# Designing an antibody Fv against a Deinococcus helix-hairpin-helix protein

The target was a helix-hairpin-helix domain-containing protein from Deinococcus, possibly a single domain of it: MPGRTMTRPGMPMMKLAVNIAPETQIAAVPGVGPKLAAAVVHARPFRNSADLIRRVKGIGPKNYVKLGLDRVFTS

The starting Fv, numbered sequentially along each chain: VH: QVQLVQSGAEVKKPGASVKVSCKASGYISTSAFFHWVRQAPGQRLEWMGWILLSLGITRYSQKFQDRVTITRDTSTTTAYMELSSLRSEDTAVYYCALQPYDESGKSNFIWGQGTMVTVSS VL: DIVMTQSPDSLAVSLGERATINCKSSQSLLDSDDGNNYLAWYQQKPGQPPNLLIYWASNRESGVPDRFSGSGSGTDFTLTISSLQAEDVAVYYCHQDLSDYDTFGGGTKVEIK

Predicted structure:
């Protein structure tokens, strides 16, 4: 799991294909955790990031950016 | 250092529209919000809305949502605010503000110099 | 919308004296996930854009003099200028960015008595 080093300040974040990534990898994103990761998995597949933001409870535009999900999640 | 440069002052007649630009220079990521905030002479700051640079998602103040459109161009790191159906009470300085998020989640406004828009007959 | 109410609207303070500005929000600004209050204080001098003084309720921005301090949590916040200087004559605004819809307080004009 790349999470051991992936969120250090100033380092590029690892990418996750949000529609297919294992729930455990989604939960390992700093600040996401198991509850939000389950919500993501339950709501997929997503057409794009705007669709994810609209449909996942607990993710809005501001915390999507604050948690770095715009740099981590790919569709 | 990131700096915001806004387009020049505008004089408009009632009923017209105005489009103000805000270009960010320097290193920024697309993980940033461009805000628009106006201030009529001697009055308080009024938040108008923002656009998320990376995704183009917008939010608008209820007061302005029927007349304001915020857009962006990611290739030039530029945001635009268009206000339609202008009235004399729209005479104000219009500020853009960039809100980046760093790795610690710190997010503070970096303000443009302001654009004076005067609406008079 | 989270309503931000500042008091007083204006304040006259002698040089070297303490100035105290209050800001109340209609909802808690504390983010339970990260423990931060999403409240900032801005200073605006005539003809200039606002400048950040305080973020996360109590963190002083780099380069801001030590006489500026922020305190409070939840819905009640205070900006304190411990010893007012002539250059501190300005309008002060609180700002929340917890919600998707940002709001500013009405401003507090600080003047020399």

All structures and binding effects here came from computation rather than measurement.

(1) The first candidate carried VH R59H, in CDR-H2, where the arginine only grazed target P61. Computed binding stayed about level, and the starting design remained the reference. Histidine made the same faint contact, suggesting that arginine's length and charge mattered little here.

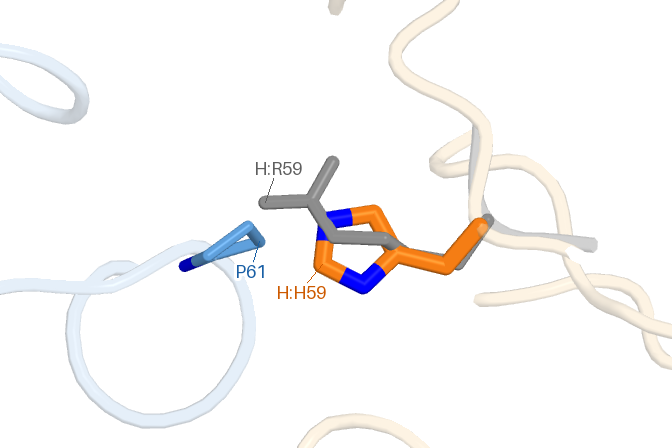
VH R59H beside target P61, with the old side chain in gray, the new one in orange and target residues in blue. Here and below, any dashes link polar atoms that lie close in one sampled model; some don't hold up in repeat predictions, and the text doesn't count them.

(2) VH S31Y replaced a CDR-H1 serine that hydrogen-bonded to target D70 and R71. Predicted affinity fell. The model could not place the variant with confidence, so the cause was uncertain, though tyrosine's distant hydroxyl may have been unable to reproduce serine's short-range bonds.

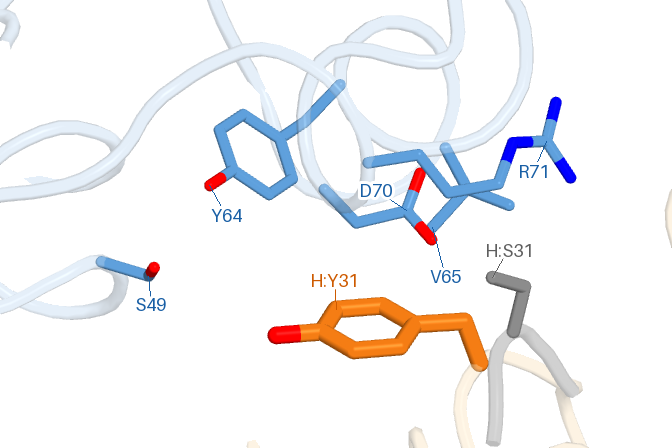
VH S31Y with target S49, Y64, V65, D70 and R71.

(3) In CDR-L3, VL D100 lay at the margin of target P61 and K62, and the substitution was D100W. This candidate underperformed badly in silico. No reliable pose emerged, but a bulky, neutral indole plausibly suited the surroundings of a lysine less well than a small acid did.

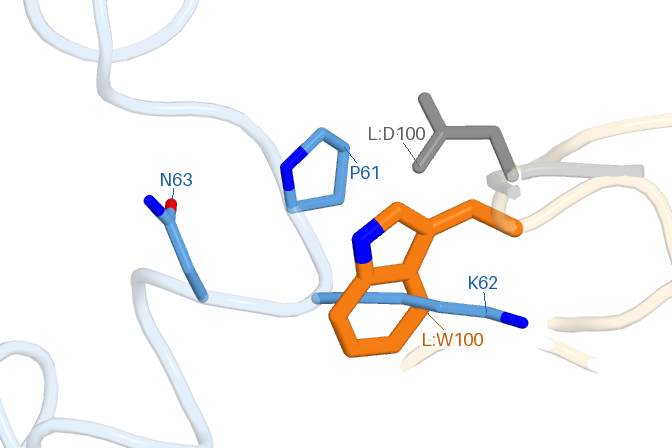
VL D100W laid onto the earlier design's pose, with target P61, K62 and N63.

(4) VH E103Q removed the charge from a CDR-H3 glutamate that rested against target P9. The predicted effect was neutral. Glutamine found no lasting contact, and VH S31 lost its hydrogen bond to target R71, so neither interaction appeared essential. The reference kept its glutamate.

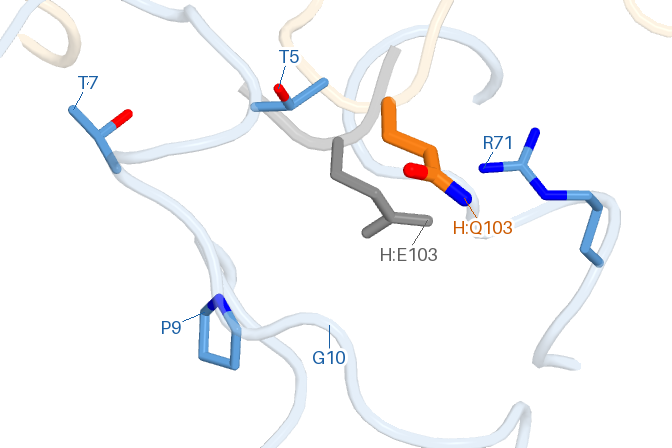
VH E103Q with target T5, T7, P9, G10 and R71.

(5) VH F33Y added a hydroxyl to a CDR-H1 ring that packed against target P61, K62 and V65. Computed binding went down sharply. The variant's pose was too uncertain to interpret, although a polar group may have been hard to accommodate against this largely nonpolar patch.

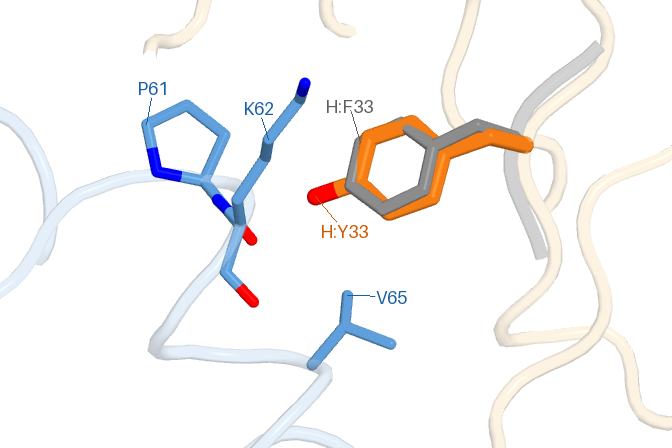
VH F33Y laid onto the earlier design's pose, with target P61, K62 and V65.

(6) VH S31H revisited the serine that bonded to target D70 and R71. Predicted affinity hardly moved, and the reference stood. Histidine kept a hydrogen bond to D70, added one to the backbone of target V65, and lay against V65 and R71. The site evidently had room for a ring, so tyrosine's trouble may have been its greater length or different bonding geometry.

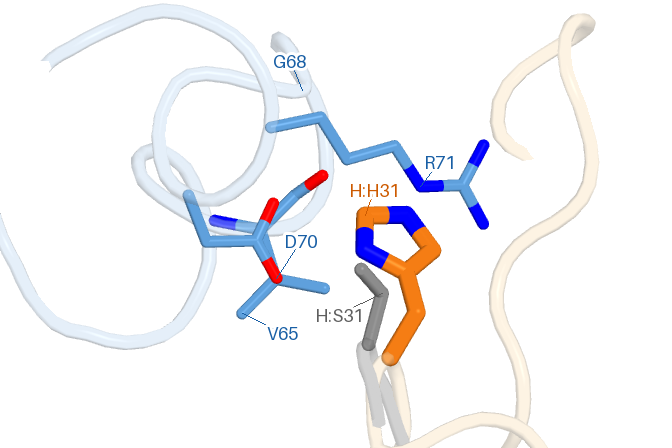
VH S31H with target V65, G68, D70 and R71.

(7) VL A57G trimmed a CDR-L2 alanine that had no consistent contact with the target. The candidate performed on a par with the reference in silico and was not retained. The pose shifted, but glycine also stayed clear of the target, which probably explained the indifference.

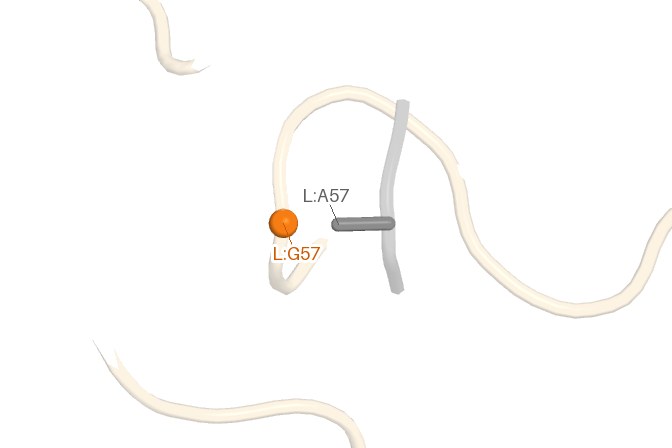
VL A57G, with no target residue close enough to be drawn.

(8) VH W50F put a smaller aromatic in CDR-H2, where tryptophan packed against target P61 and K62. Computed binding went up, and this became the reference. Phenylalanine kept both contacts. Meanwhile, VH R59 settled against target P61, VH Y101 against K62 and VH E103 against R71, although VH S31 lost its bond to R71. The smaller ring may have let its neighbors fit more closely.

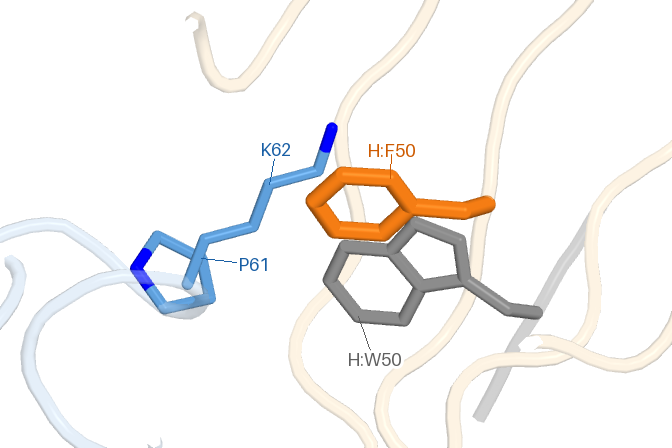
VH W50F with target P61 and K62.

(9) In CDR-L1, VL Y38 hydrogen-bonded to target K66, and the next candidate carried Y38Q. The predicted effect was positive, so the substitution joined VH W50F in the reference. Glutamine only brushed K66. VH Y101 also lost its packing on target K62, and VH E103 lost both its packing and a salt bridge with target R71. These losses did not explain the gain, but they suggested that the tyrosine's bond was dispensable.

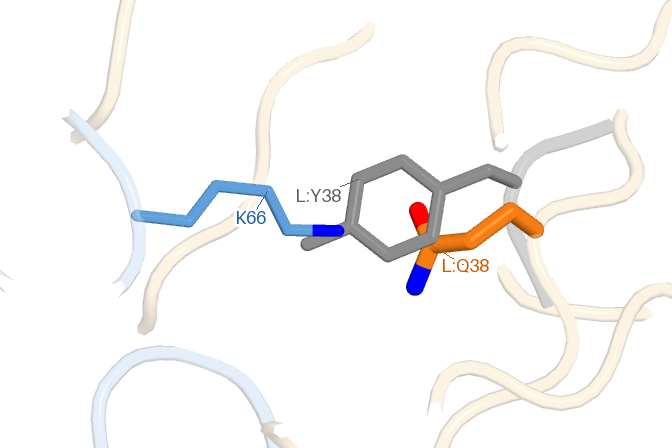
VL Y38Q with target K66.

(10) VH F33Y was tried again, now alongside VH F50 and VL Q38, at the ring that covered target P61, K62 and V65. Predicted affinity fell. Tyrosine hydrogen-bonded to the backbone of P61 and still packed against P61 and K62, but it lost V65. The new bond apparently did not repay the lost hydrophobic contact and the cost of taking a hydroxyl out of water.

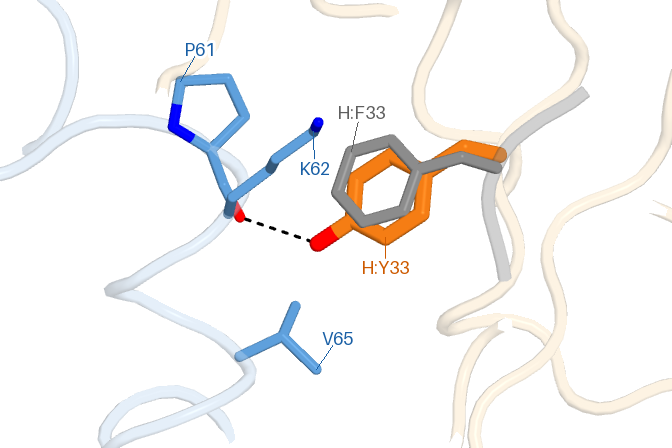
VH F33Y with target P61, K62 and V65.

(11) VL N36K introduced a positive charge in CDR-L1, where asparagine just reached target M1. Computed binding was essentially unchanged, as was the reference. Lysine made no persistent contact, consistent with a peripheral position that contributed little.

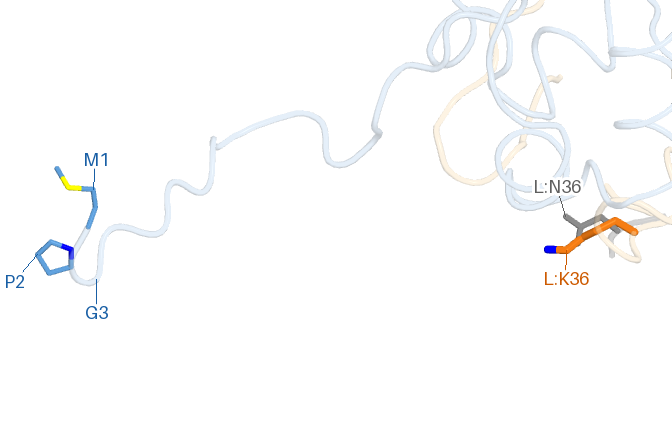
VL N36K with target M1, P2 and G3.

(12) VH L52W enlarged a CDR-H2 leucine that sat against target V65. The candidate underperformed the reference in silico. Tryptophan reached target I53, P61 and Y64 as well as V65, but VL D100 lost the packing it had by then against target P61 and K62. The larger side chain may have won its own contacts by disturbing the fit across the interface.

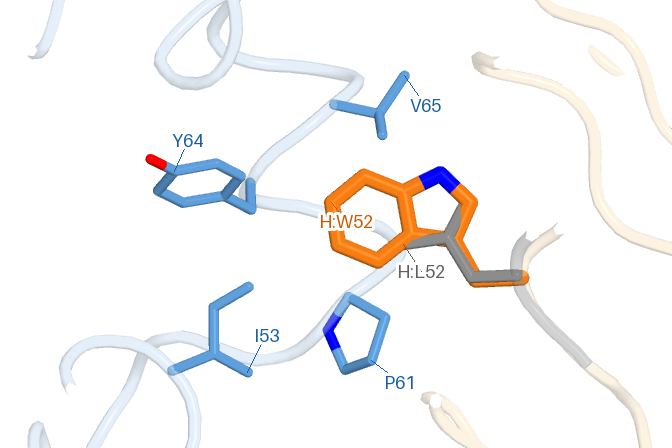
VH L52W with target I53, P61, Y64 and V65.

(13) Further along CDR-H2, VH L55 packed against target S49, and the substitution was L55S. The predicted effect was negative. Serine scarcely reached S49, so leucine's length and nonpolar surface were probably useful, even opposite a polar residue.

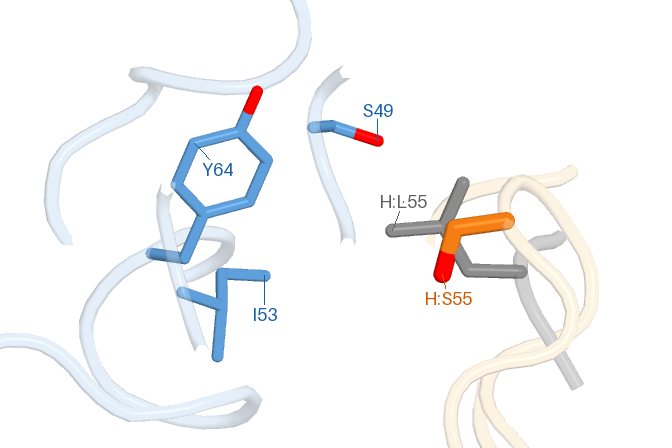
VH L55S with target S49, I53 and Y64.

(14) VH Q99R changed a CDR-H3 glutamine that lightly touched target K62. This candidate outperformed the reference in silico and replaced it. Arginine put a positive charge close to the positively charged K62, and VH Y101 lost its packing on target K66. Both changes would ordinarily look unfavorable, so the contacts left the improvement unexplained.

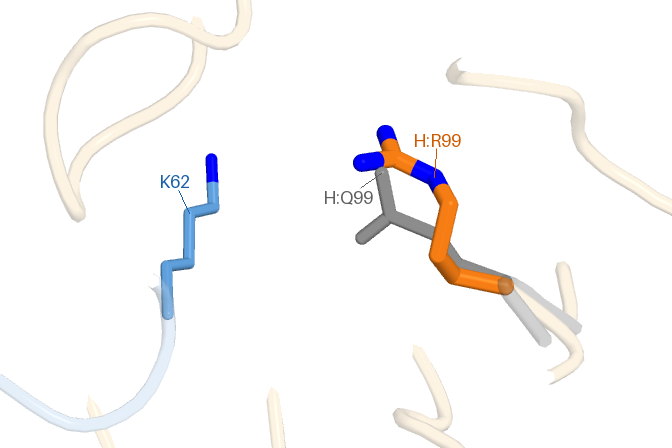
VH Q99R with target K62.

(15) VH I57Y exchanged a CDR-H2 isoleucine that packed against target A50, I53 and P61 for an aromatic residue. Predicted affinity fell steeply. Tyrosine touched the same residues, and VL Q38 even gained a hydrogen bond to target K66. The contacts offered no clear cause, though a long, flat ring may have fitted this patch less well than a compact, branched side chain.

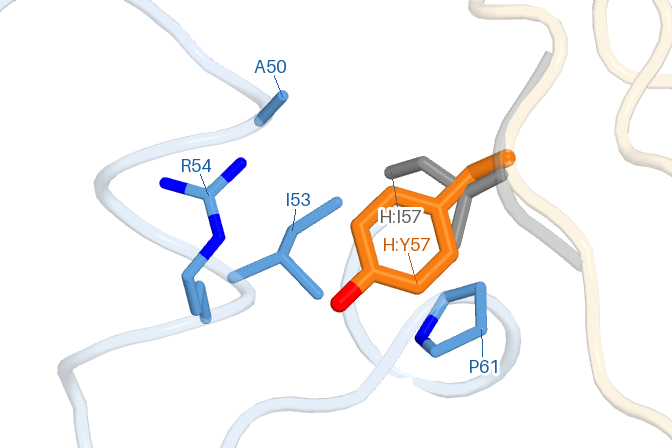
VH I57Y with target A50, I53, R54 and P61.

The best design combined VH W50F, VH Q99R and VL Y38Q. Its computed binding was far better than that of the starting Fv, and its interface was predicted with moderate confidence.

Its sequence: VH: QVQLVQSGAEVKKPGASVKVSCKASGYISTSAFFHWVRQAPGQRLEWMGFILLSLGITRYSQKFQDRVTITRDTSTTTAYMELSSLRSEDTAVYYCALRPYDESGKSNFIWGQGTMVTVSS VL: DIVMTQSPDSLAVSLGERATINCKSSQSLLDSDDGNNQLAWYQQKPGQPPNLLIYWASNRESGVPDRFSGSGSGTDFTLTISSLQAEDVAVYYCHQDLSDYDTFGGGTKVEIK

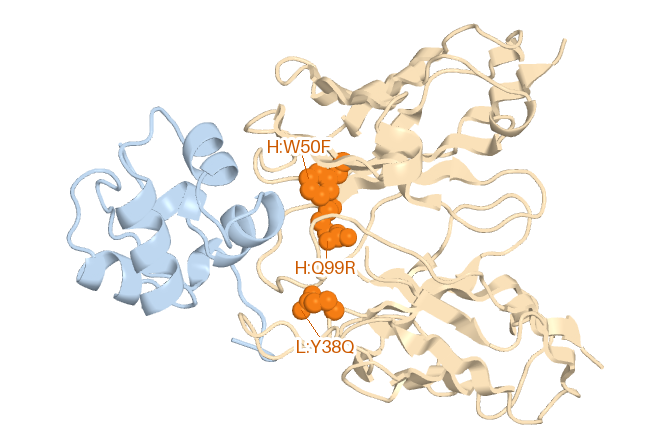
The whole final complex, with the target in pale blue, the binder in pale orange and the side chains that differ from the start as orange spheres.

Against this target, the predictions favored closely fitting nonpolar side chains on a mostly helical surface. Phenylalanines at VH 33 and 50 covered target P61 and K62, with VH F33 also reaching V65. Aliphatic residues completed the patch: VH L52 on target V65, VH L55 on S49, and VH I57 on A50, I53 and P61. At the edge, serine or histidine at VH 31 supplied a hydrogen bond to target D70.

The target's lysines were met mainly by acidic VL loops. VL D31 and D34 formed salt bridges with target K66, and VL D102 formed one with K62, which also took hydrogen bonds involving backbone atoms from VL D97, S99 and D100. Of these VL residues, only D100 was tested by substitution. The predictions also preferred glutamine at VL 38 and arginine at VH 99, for reasons the contacts did not reveal.

The substitutions to avoid, by these predictions, were tyrosine at VH 31, 33 or 57, tryptophan at VH 52 or VL 100, and serine at VH 55. Computed binding seemed to depend more on how well a side chain fitted than on how much of the target it touched.